Biochemist: A tyrosine sits on a loop just past a strand in this site on our target, 2-oxoglutarate synthase from Thermodesulfobium.

The target sequence is: MTKELRFAGTGGQGLILAAIIYAEAALNEGHRVLQSQSYGPESRGGASKADCIISDTEIDYPKVYLADFLLAMSQKAYDKYKSDVKKGAVILFDSTYVEAEKREENVVYFSAPISKTVRDKIGKELASNIAALGTISVVYPLISEETLLNAILNRVPKATIELNKSAFDIGKQLGKEILEAKGSIEFVF

The starting minibinder, 67 residues long, is: MTKEEAFEKLKKNAPRITFEDAKDAIDIVLSGDLEEGSIFIFLKKNFTIYIEKTEEGVSIFAIPENV

The two are predicted to dock like this:
Amino acid sequence: MTKELRFAGTGGQGLILAAIIYAEAALNEGHRVLQSQSYGPESRGGASKADCIISDTEIDYPKVYLADFLLAMSQKAYDKYKSDVKKGAVILFDSTYVEAEKREENVVYFSAPISKTVRDKIGKELASNIAALGTISVVYPLISEETLLNAILNRVPKATIELNKSAFDIGKQLGKEILEAKGSIEFVF
Amino acid sequence: MTKEEAFEKLKKNAPRITFEDAKDAIDIVLSGDLEEGSIFIFLKKNFTIYIEKTEEGVSIFAIPENV
Repeated sequence: MTKELRFAGTGGQGLILAAIIYAEAALNEGHRVLQSQSYGPESRGGASKADCIISDTEIDYPKVYLADFLLAMSQKAYDKYKSDVKKGAVILFDSTYVEAEKREENVVYFSAPISKTVRDKIGKELASNIAALGTISVVYPLISEETLLNAILNRVPKATIELNKSAFDIGKQLGKEILEAKGSIEFVF
Repeated sequence: MTKEEAFEKLKKNAPRITFEDAKDAIDIVLSGDLEEGSIFIFLKKNFTIYIEKTEEGVSIFAIPENV
């Protein structure tokens, strides 16, 4: 099994941290993991990305060209990366900021108002990246909720643990609502 | 850089790292297939290996996880 994930949005949305957390969780479940990010010319133009390659075999290449899974937390990131996905890929987008009007064929689209829901329940959009991980744990269950939560608690500041637990729970509930609205969906990993 | 040079750079901050632990990261550094302005992180059980590609070249180092 090899899966290539892209976490994309705007700078300051904590997508690098989300990717690092996801990578640590994958390592803790016994996978080989390469995490990457760009800070040079590719990140110019207001779109930011961080990638994970998760594999049960040796990882001998550094770059995600076409993702199996795309998280899009901003319109610019969605517009930039929506076509850089494999056939059969999953795109999860934050409908607070993203409209997916022109969709790729043979791609599964999930949406939830992740940032808005965090803001409404917690009072600010801080930890929307962690809520996104909660949604991913439900709609793209490559890594278990428990392993992912443990990785979150190891990486976030101690003063923010309760905030991030709440954000993760909000994200999981949004994921459950997505699946209930679309019926049962089984993913092959 | 050579395989030996890359491995010596990793041992600088992680003297217990083995070549087996580092082989995949070393192979990627030597491949030359790294985009400028990128950081690559290999997560291992006892080590984390960092690779950074800049216009000045490539750097590789390791940090022990539980020293």

How do they meet?

Structural biologist: The binder's first strand pairs with the target's backbone from V33 to that tyrosine, Y39, while its second helix lies against the target loop around P62. All structures and binding effects here are computed, not measured. Each mutant is compared with the template, the best design so far.

Biochemist: Should I expect I39→A to leave binding intact, or change it?

Structural biologist: Change it, for the worse, the prediction says. Binder I39, in the first strand, pairs with the backbone of target Q37 and rests against target Y39. The mutant has no reliable placement. Alanine can still make backbone hydrogen bonds, so lost side-chain packing is the likely cost.

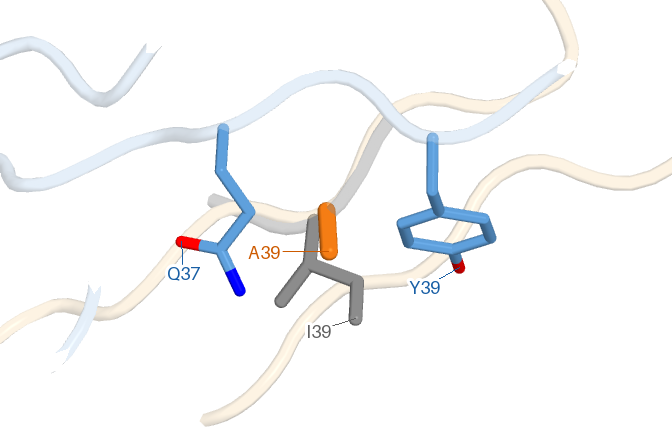
I39→A, with the old side chain gray, the new one orange and target Q37 and Y39 blue. Throughout, dashed lines are the polar contacts of just the one model drawn; the description keeps to bonds found in a majority of the models.

Biochemist: Is E35→S with K45→R an upgrade?

Structural biologist: No, a predicted downgrade, with uncertain docking. Binder loop residue E35 forms a salt bridge with target K63, despite the like charge of target E42 nearby. Binder K45 only grazes target L27. Losing the bridge may matter, but the substitutions aren't separated.

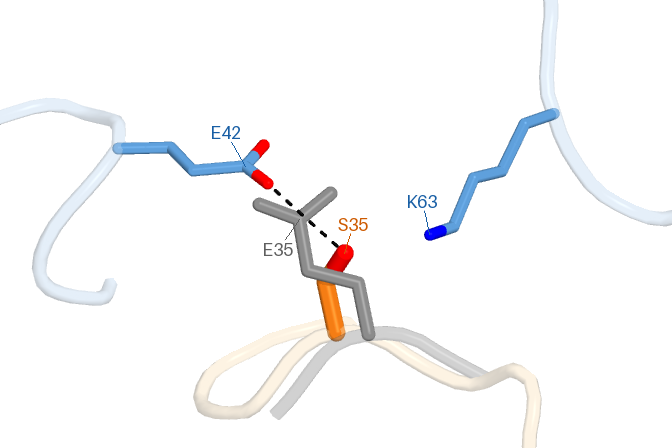
E35→S beside target E42 and K63.

Biochemist: Could E35→R with T54→Y give a tighter hold?

Structural biologist: No, a looser hold is expected. Arginine might suit target E42, but would face a like charge in target K63. Binder T54, in the second strand, only brushes target Y39. Without a dependable pose, I can't apportion the blame.

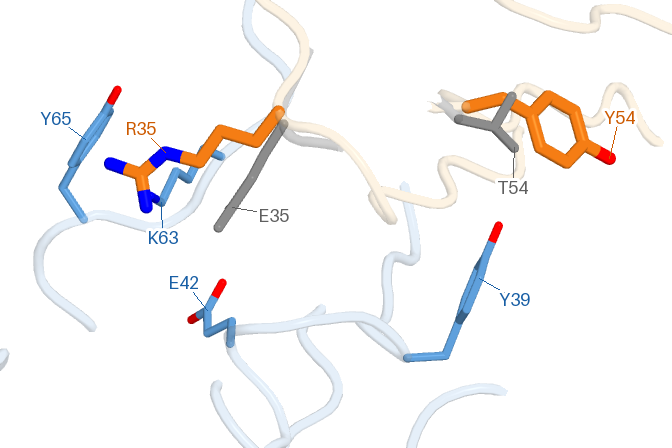
E35→R and T54→Y overlaid on the template's pose, near target Y39, E42 and K63.

Biochemist: Does D33→P with L43→D make this a weaker binder?

Structural biologist: Yes, weaker in the prediction, and its position is unresolved. Binder L43, in the first strand, nestles against target helix residues A23, E24 and L27, where burying aspartate would probably be costly. Binder D33 skims target P62 and Y65, and proline there could also distort the binder's loop.

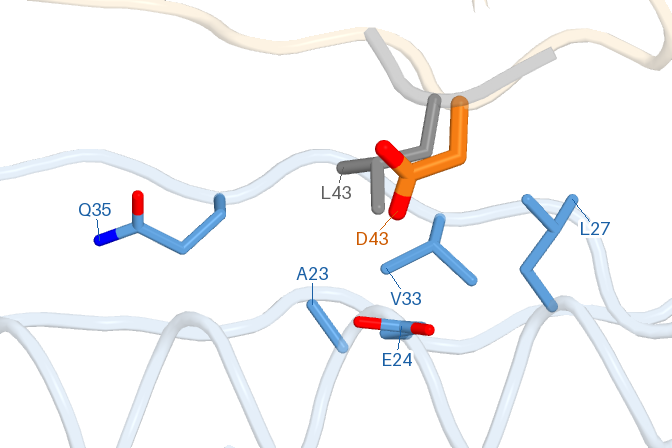
L43→D overlaid on the template's pose, near target A23, E24 and L27.

Biochemist: Should D24→E with L43→Y leave binding intact, or change it?

Structural biologist: Change it, for the better, as modelled, so this becomes the template. The longer binder E24, in the second helix, keeps its contact with target E58 and reaches target R32 for a salt bridge and the target I59 backbone for a hydrogen bond. Binder Y43 adds packing against target V33 and Q35, hydrogen bonding to the latter. Binder K23 also gains a salt bridge with target E58. Either substitution could be responsible.

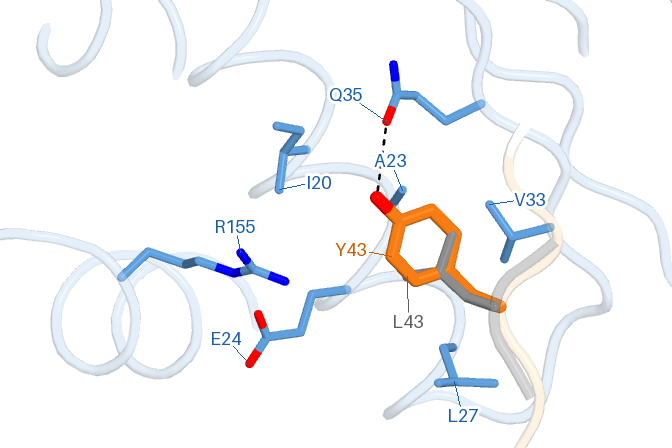
L43→Y among target A23, L27, V33 and Q35.

Biochemist: Is E24→K an upgrade?

Structural biologist: No, a large predicted downgrade, with no trustworthy pose. Reversing the charge would replace the salt bridge to target R32 with repulsion, which plausibly explains it.

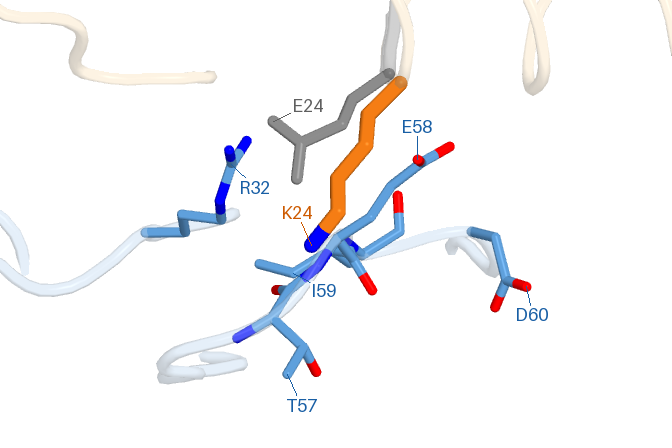
E24→K overlaid on the template's pose, near target R32, E58 and I59.

Biochemist: Could F40→L tighten the hold?

Structural biologist: Yes, the computed hold is tighter, and leucine is carried forward. In the first strand, binder F40 touches target L34, S36 and P62; leucine keeps the latter two. Binder D33 settles against target P62, while a hydrogen bond between binder S38 and target S38 disappears. Perhaps the smaller side chain lets the surfaces fit more closely.

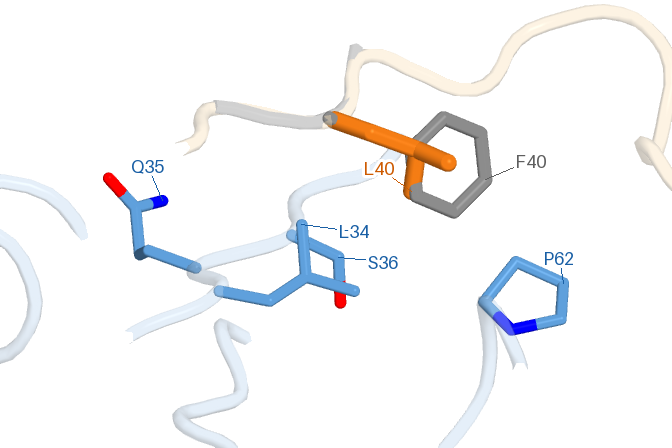
F40→L beside target L34, S36 and P62.

Biochemist: Does Y43→F make it a weaker binder?

Structural biologist: No, a stronger one by prediction, and the new template. Removing the hydroxyl sacrifices the hydrogen bond to target Q35, but the ring keeps its packing and adds target E24. Binder L40 loses touch with target S36. I infer that the patch around the ring prefers a nonpolar partner.

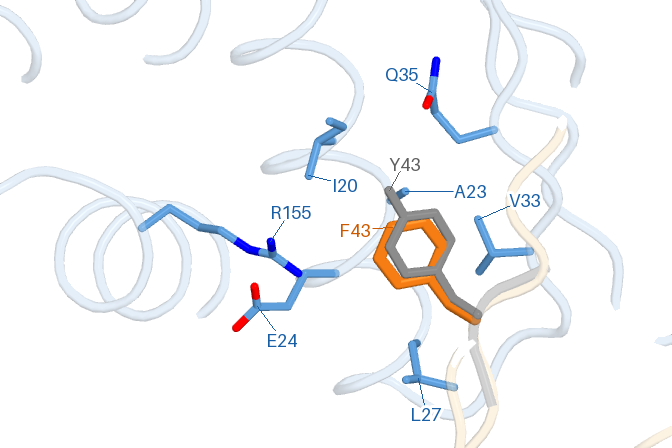
Y43→F among target A23, E24, L27 and Q35.

Biochemist: Should I expect I41→L with F42→M to change binding?

Structural biologist: Yes, much for the worse, as computed. Both first-strand positions stay engaged: binder L41 keeps its backbone bond to target Q35 and gains target I20, while binder M42 still meets target L34. However, binder F43 loses packing against target V33 and Q35. The pair may unsettle that neighbor, though the contacts hardly explain so large a drop.

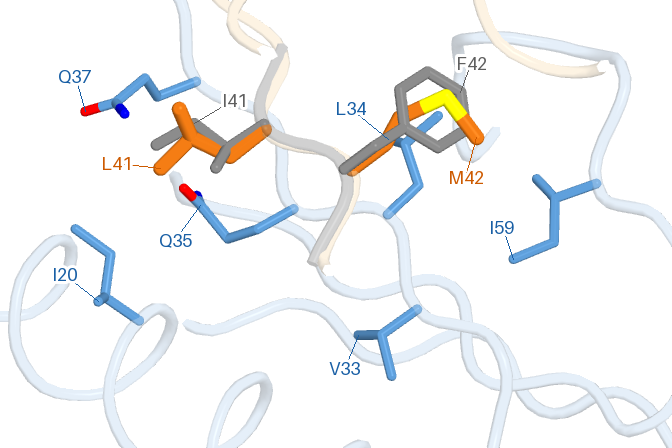
I41→L and F42→M near target I20, L34 and Q35.

Biochemist: Is I28→F with E35→D an upgrade?

Structural biologist: No, a steep predicted downgrade, without a convincing bound arrangement. Binder I28, in the second helix, fits against target D60, Y61 and P62, where a ring may be too bulky. The shorter aspartate might also struggle to reach target K63.

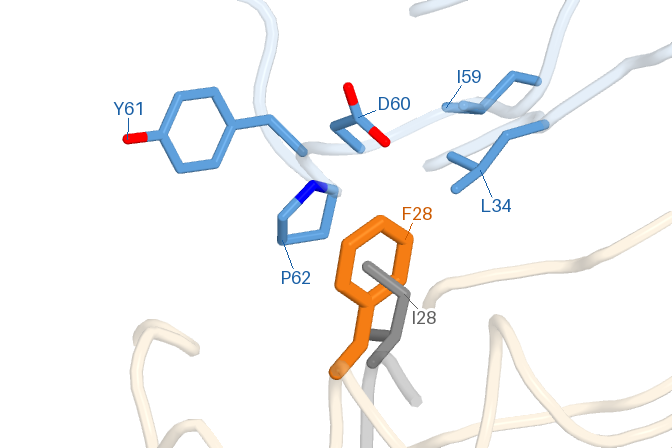
I28→F beside target D60, Y61 and P62.

Biochemist: Could I41→R with T48→I give a tighter hold?

Structural biologist: Yes, a tighter hold is predicted, and both join the template. Binder R41 keeps the backbone pairing, lies against target I20 and Q35, and hydrogen bonds to target Q35 and Q37. Arginine's long stem and polar tip seem suited to that mixed surface. Binder I48, in the second strand, just reaches target R155, which gains a salt bridge with binder E65. Neither substitution can take sole credit.

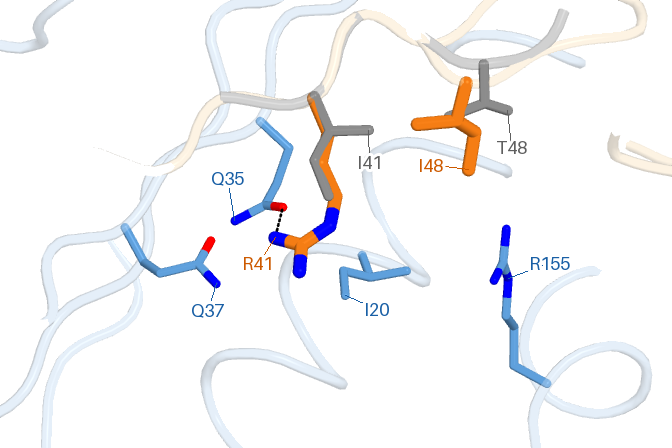
I41→R and T48→I with target I20, Q35, Q37 and R155.

Biochemist: Does F43→K weaken the binder?

Structural biologist: Yes, it is predicted to be far weaker, and can't be placed with confidence. Binder F43 covers target I20, A23, E24, L27 and Q35. A flexible, charged lysine is probably a poor replacement on that largely nonpolar patch.

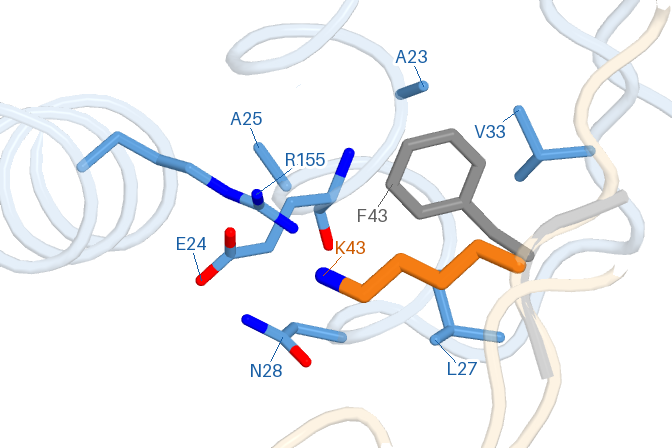
F43→K overlaid on the template's pose, near target A23, E24 and L27.

Biochemist: Would S38→G with E52→D leave binding intact?

Structural biologist: No, modelled binding changes for the worse. Binder position 38 only skims the target with either residue. In the second strand, binder D52 hydrogen bonds to target Y39, where the template's glutamate has no steady contact, but binder I39 loses packing against target Q37. Glycine may loosen the first strand, though its effect isn't isolated.

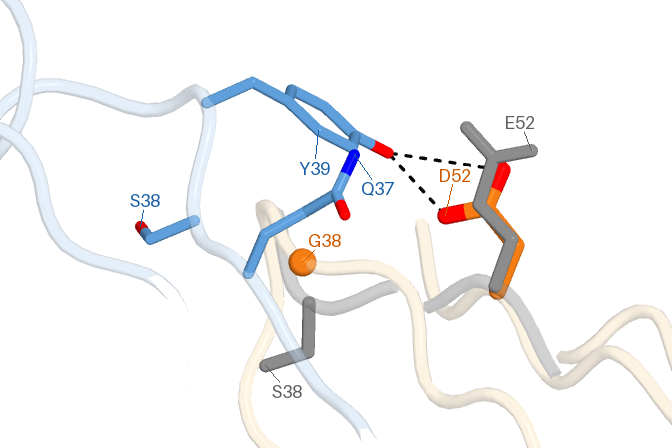
S38→G and E52→D near target Q37, S38 and Y39.

Biochemist: Is F61→E an upgrade?

Structural biologist: Yes, a predicted upgrade, and it enters the template. Neither side chain at this third-strand position makes lasting contact with the target, and binder D33, E35 and R41 each lose some packing. The contacts don't explain this gain.

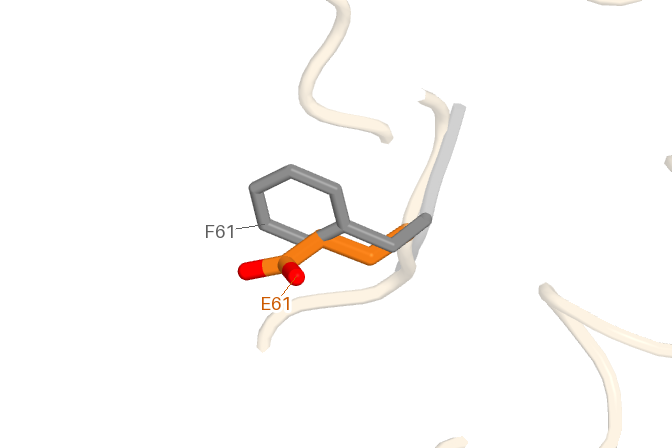
F61→E, with no target residue close enough to draw.

Biochemist: Could E24→L with K44→Y tighten the hold?

Structural biologist: No, the expected hold is far looser. Leucine touches target D60 and Y61, but gives up the bonds to target R32 and I59, and binder K23 loses its bridge to target E58. Binder Y44, in the first strand, removes a like charge near target R32 yet scarcely meets target L27. The lost polar contacts probably outweigh that relief.

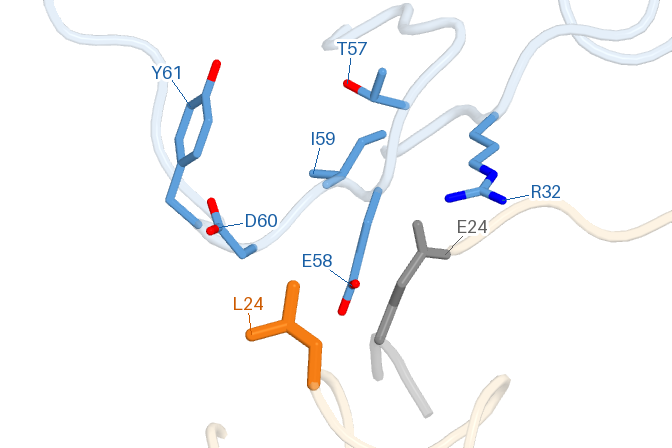
E24→L near target R32, E58, D60 and Y61.

Biochemist: Does I28→R make it a weaker binder?

Structural biologist: Yes, weaker, as computed. Arginine stays against target Y61 and P62, but trades packing on target D60 for a hydrogen bond to its backbone. Binder L40 also loses contact with target S36. A compact hydrophobic residue seems to fit better.

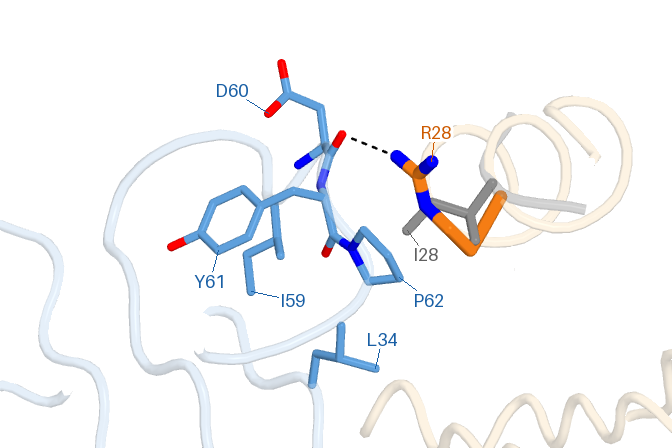
I28→R beside target D60, Y61 and P62.

Biochemist: On the current template, should F43→K leave binding intact, or change it?

Structural biologist: Change it, greatly for the worse, in the prediction. Lysine keeps the backbone bond to target V33 and touches target E24 and L27, but loses target I20, A23 and Q35 and brings its charge near target R155. Binder R41 also comes off target I20. Lost packing and repulsion are the likely causes.

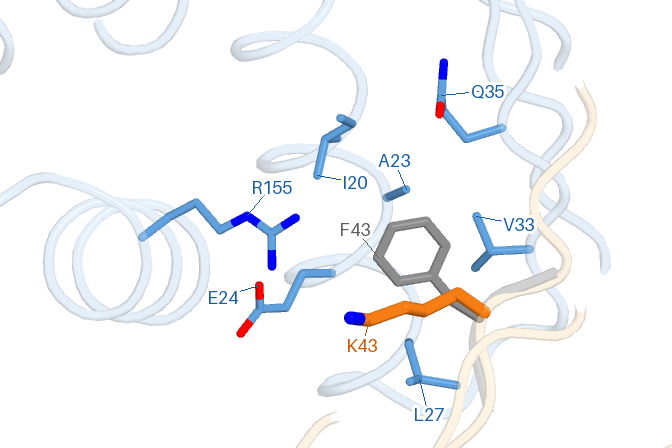
F43→K among target I20, E24, L27, V33 and R155.

Biochemist: Which design comes out best overall?

Structural biologist: The one carrying D24→E, F40→L, I41→R, L43→F, T48→I and F61→E. It is predicted to bind far better than the start, with a confidently modelled interface.

Its sequence is: MTKEEAFEKLKKNAPRITFEDAKEAIDIVLSGDLEEGSILRFFKKNFIIYIEKTEEGVSIEAIPENV

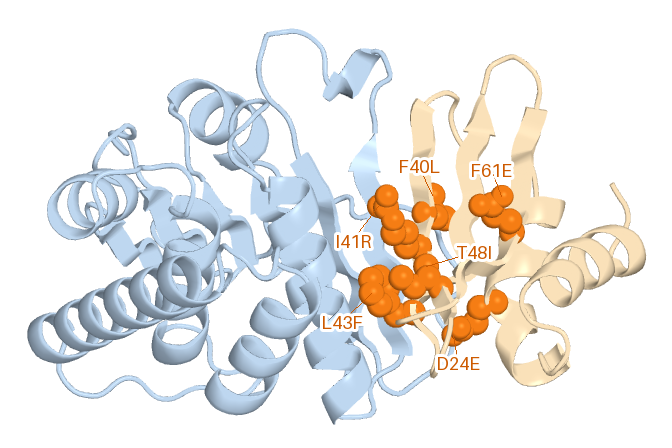
The final complex, with the target pale blue, the binder pale orange and side chains that differ from the start as orange spheres.

Biochemist: So what does this target want from a binder?

Structural biologist: The predictions favor a strand paired along target V33 to Y39, carrying isoleucine at binder position 39 against target Y39, leucine at 40 against target P62, and phenylalanine at 43 against the target helix. On the binder's helix, they favor glutamate at 24 facing target R32 and compact isoleucine at 28. Binder R41, reaching the target's glutamines, and binder E35, opposite target K63, also look useful, though that evidence comes from paired substitutions. Binder E61 is favored for reasons that remain unclear.

The predictions argue against charge at binder position 43, lysine at 24, arginine at 28 and trimming 39 to alanine. They also caution against giving up good nonpolar packing just to add a hydrogen bond.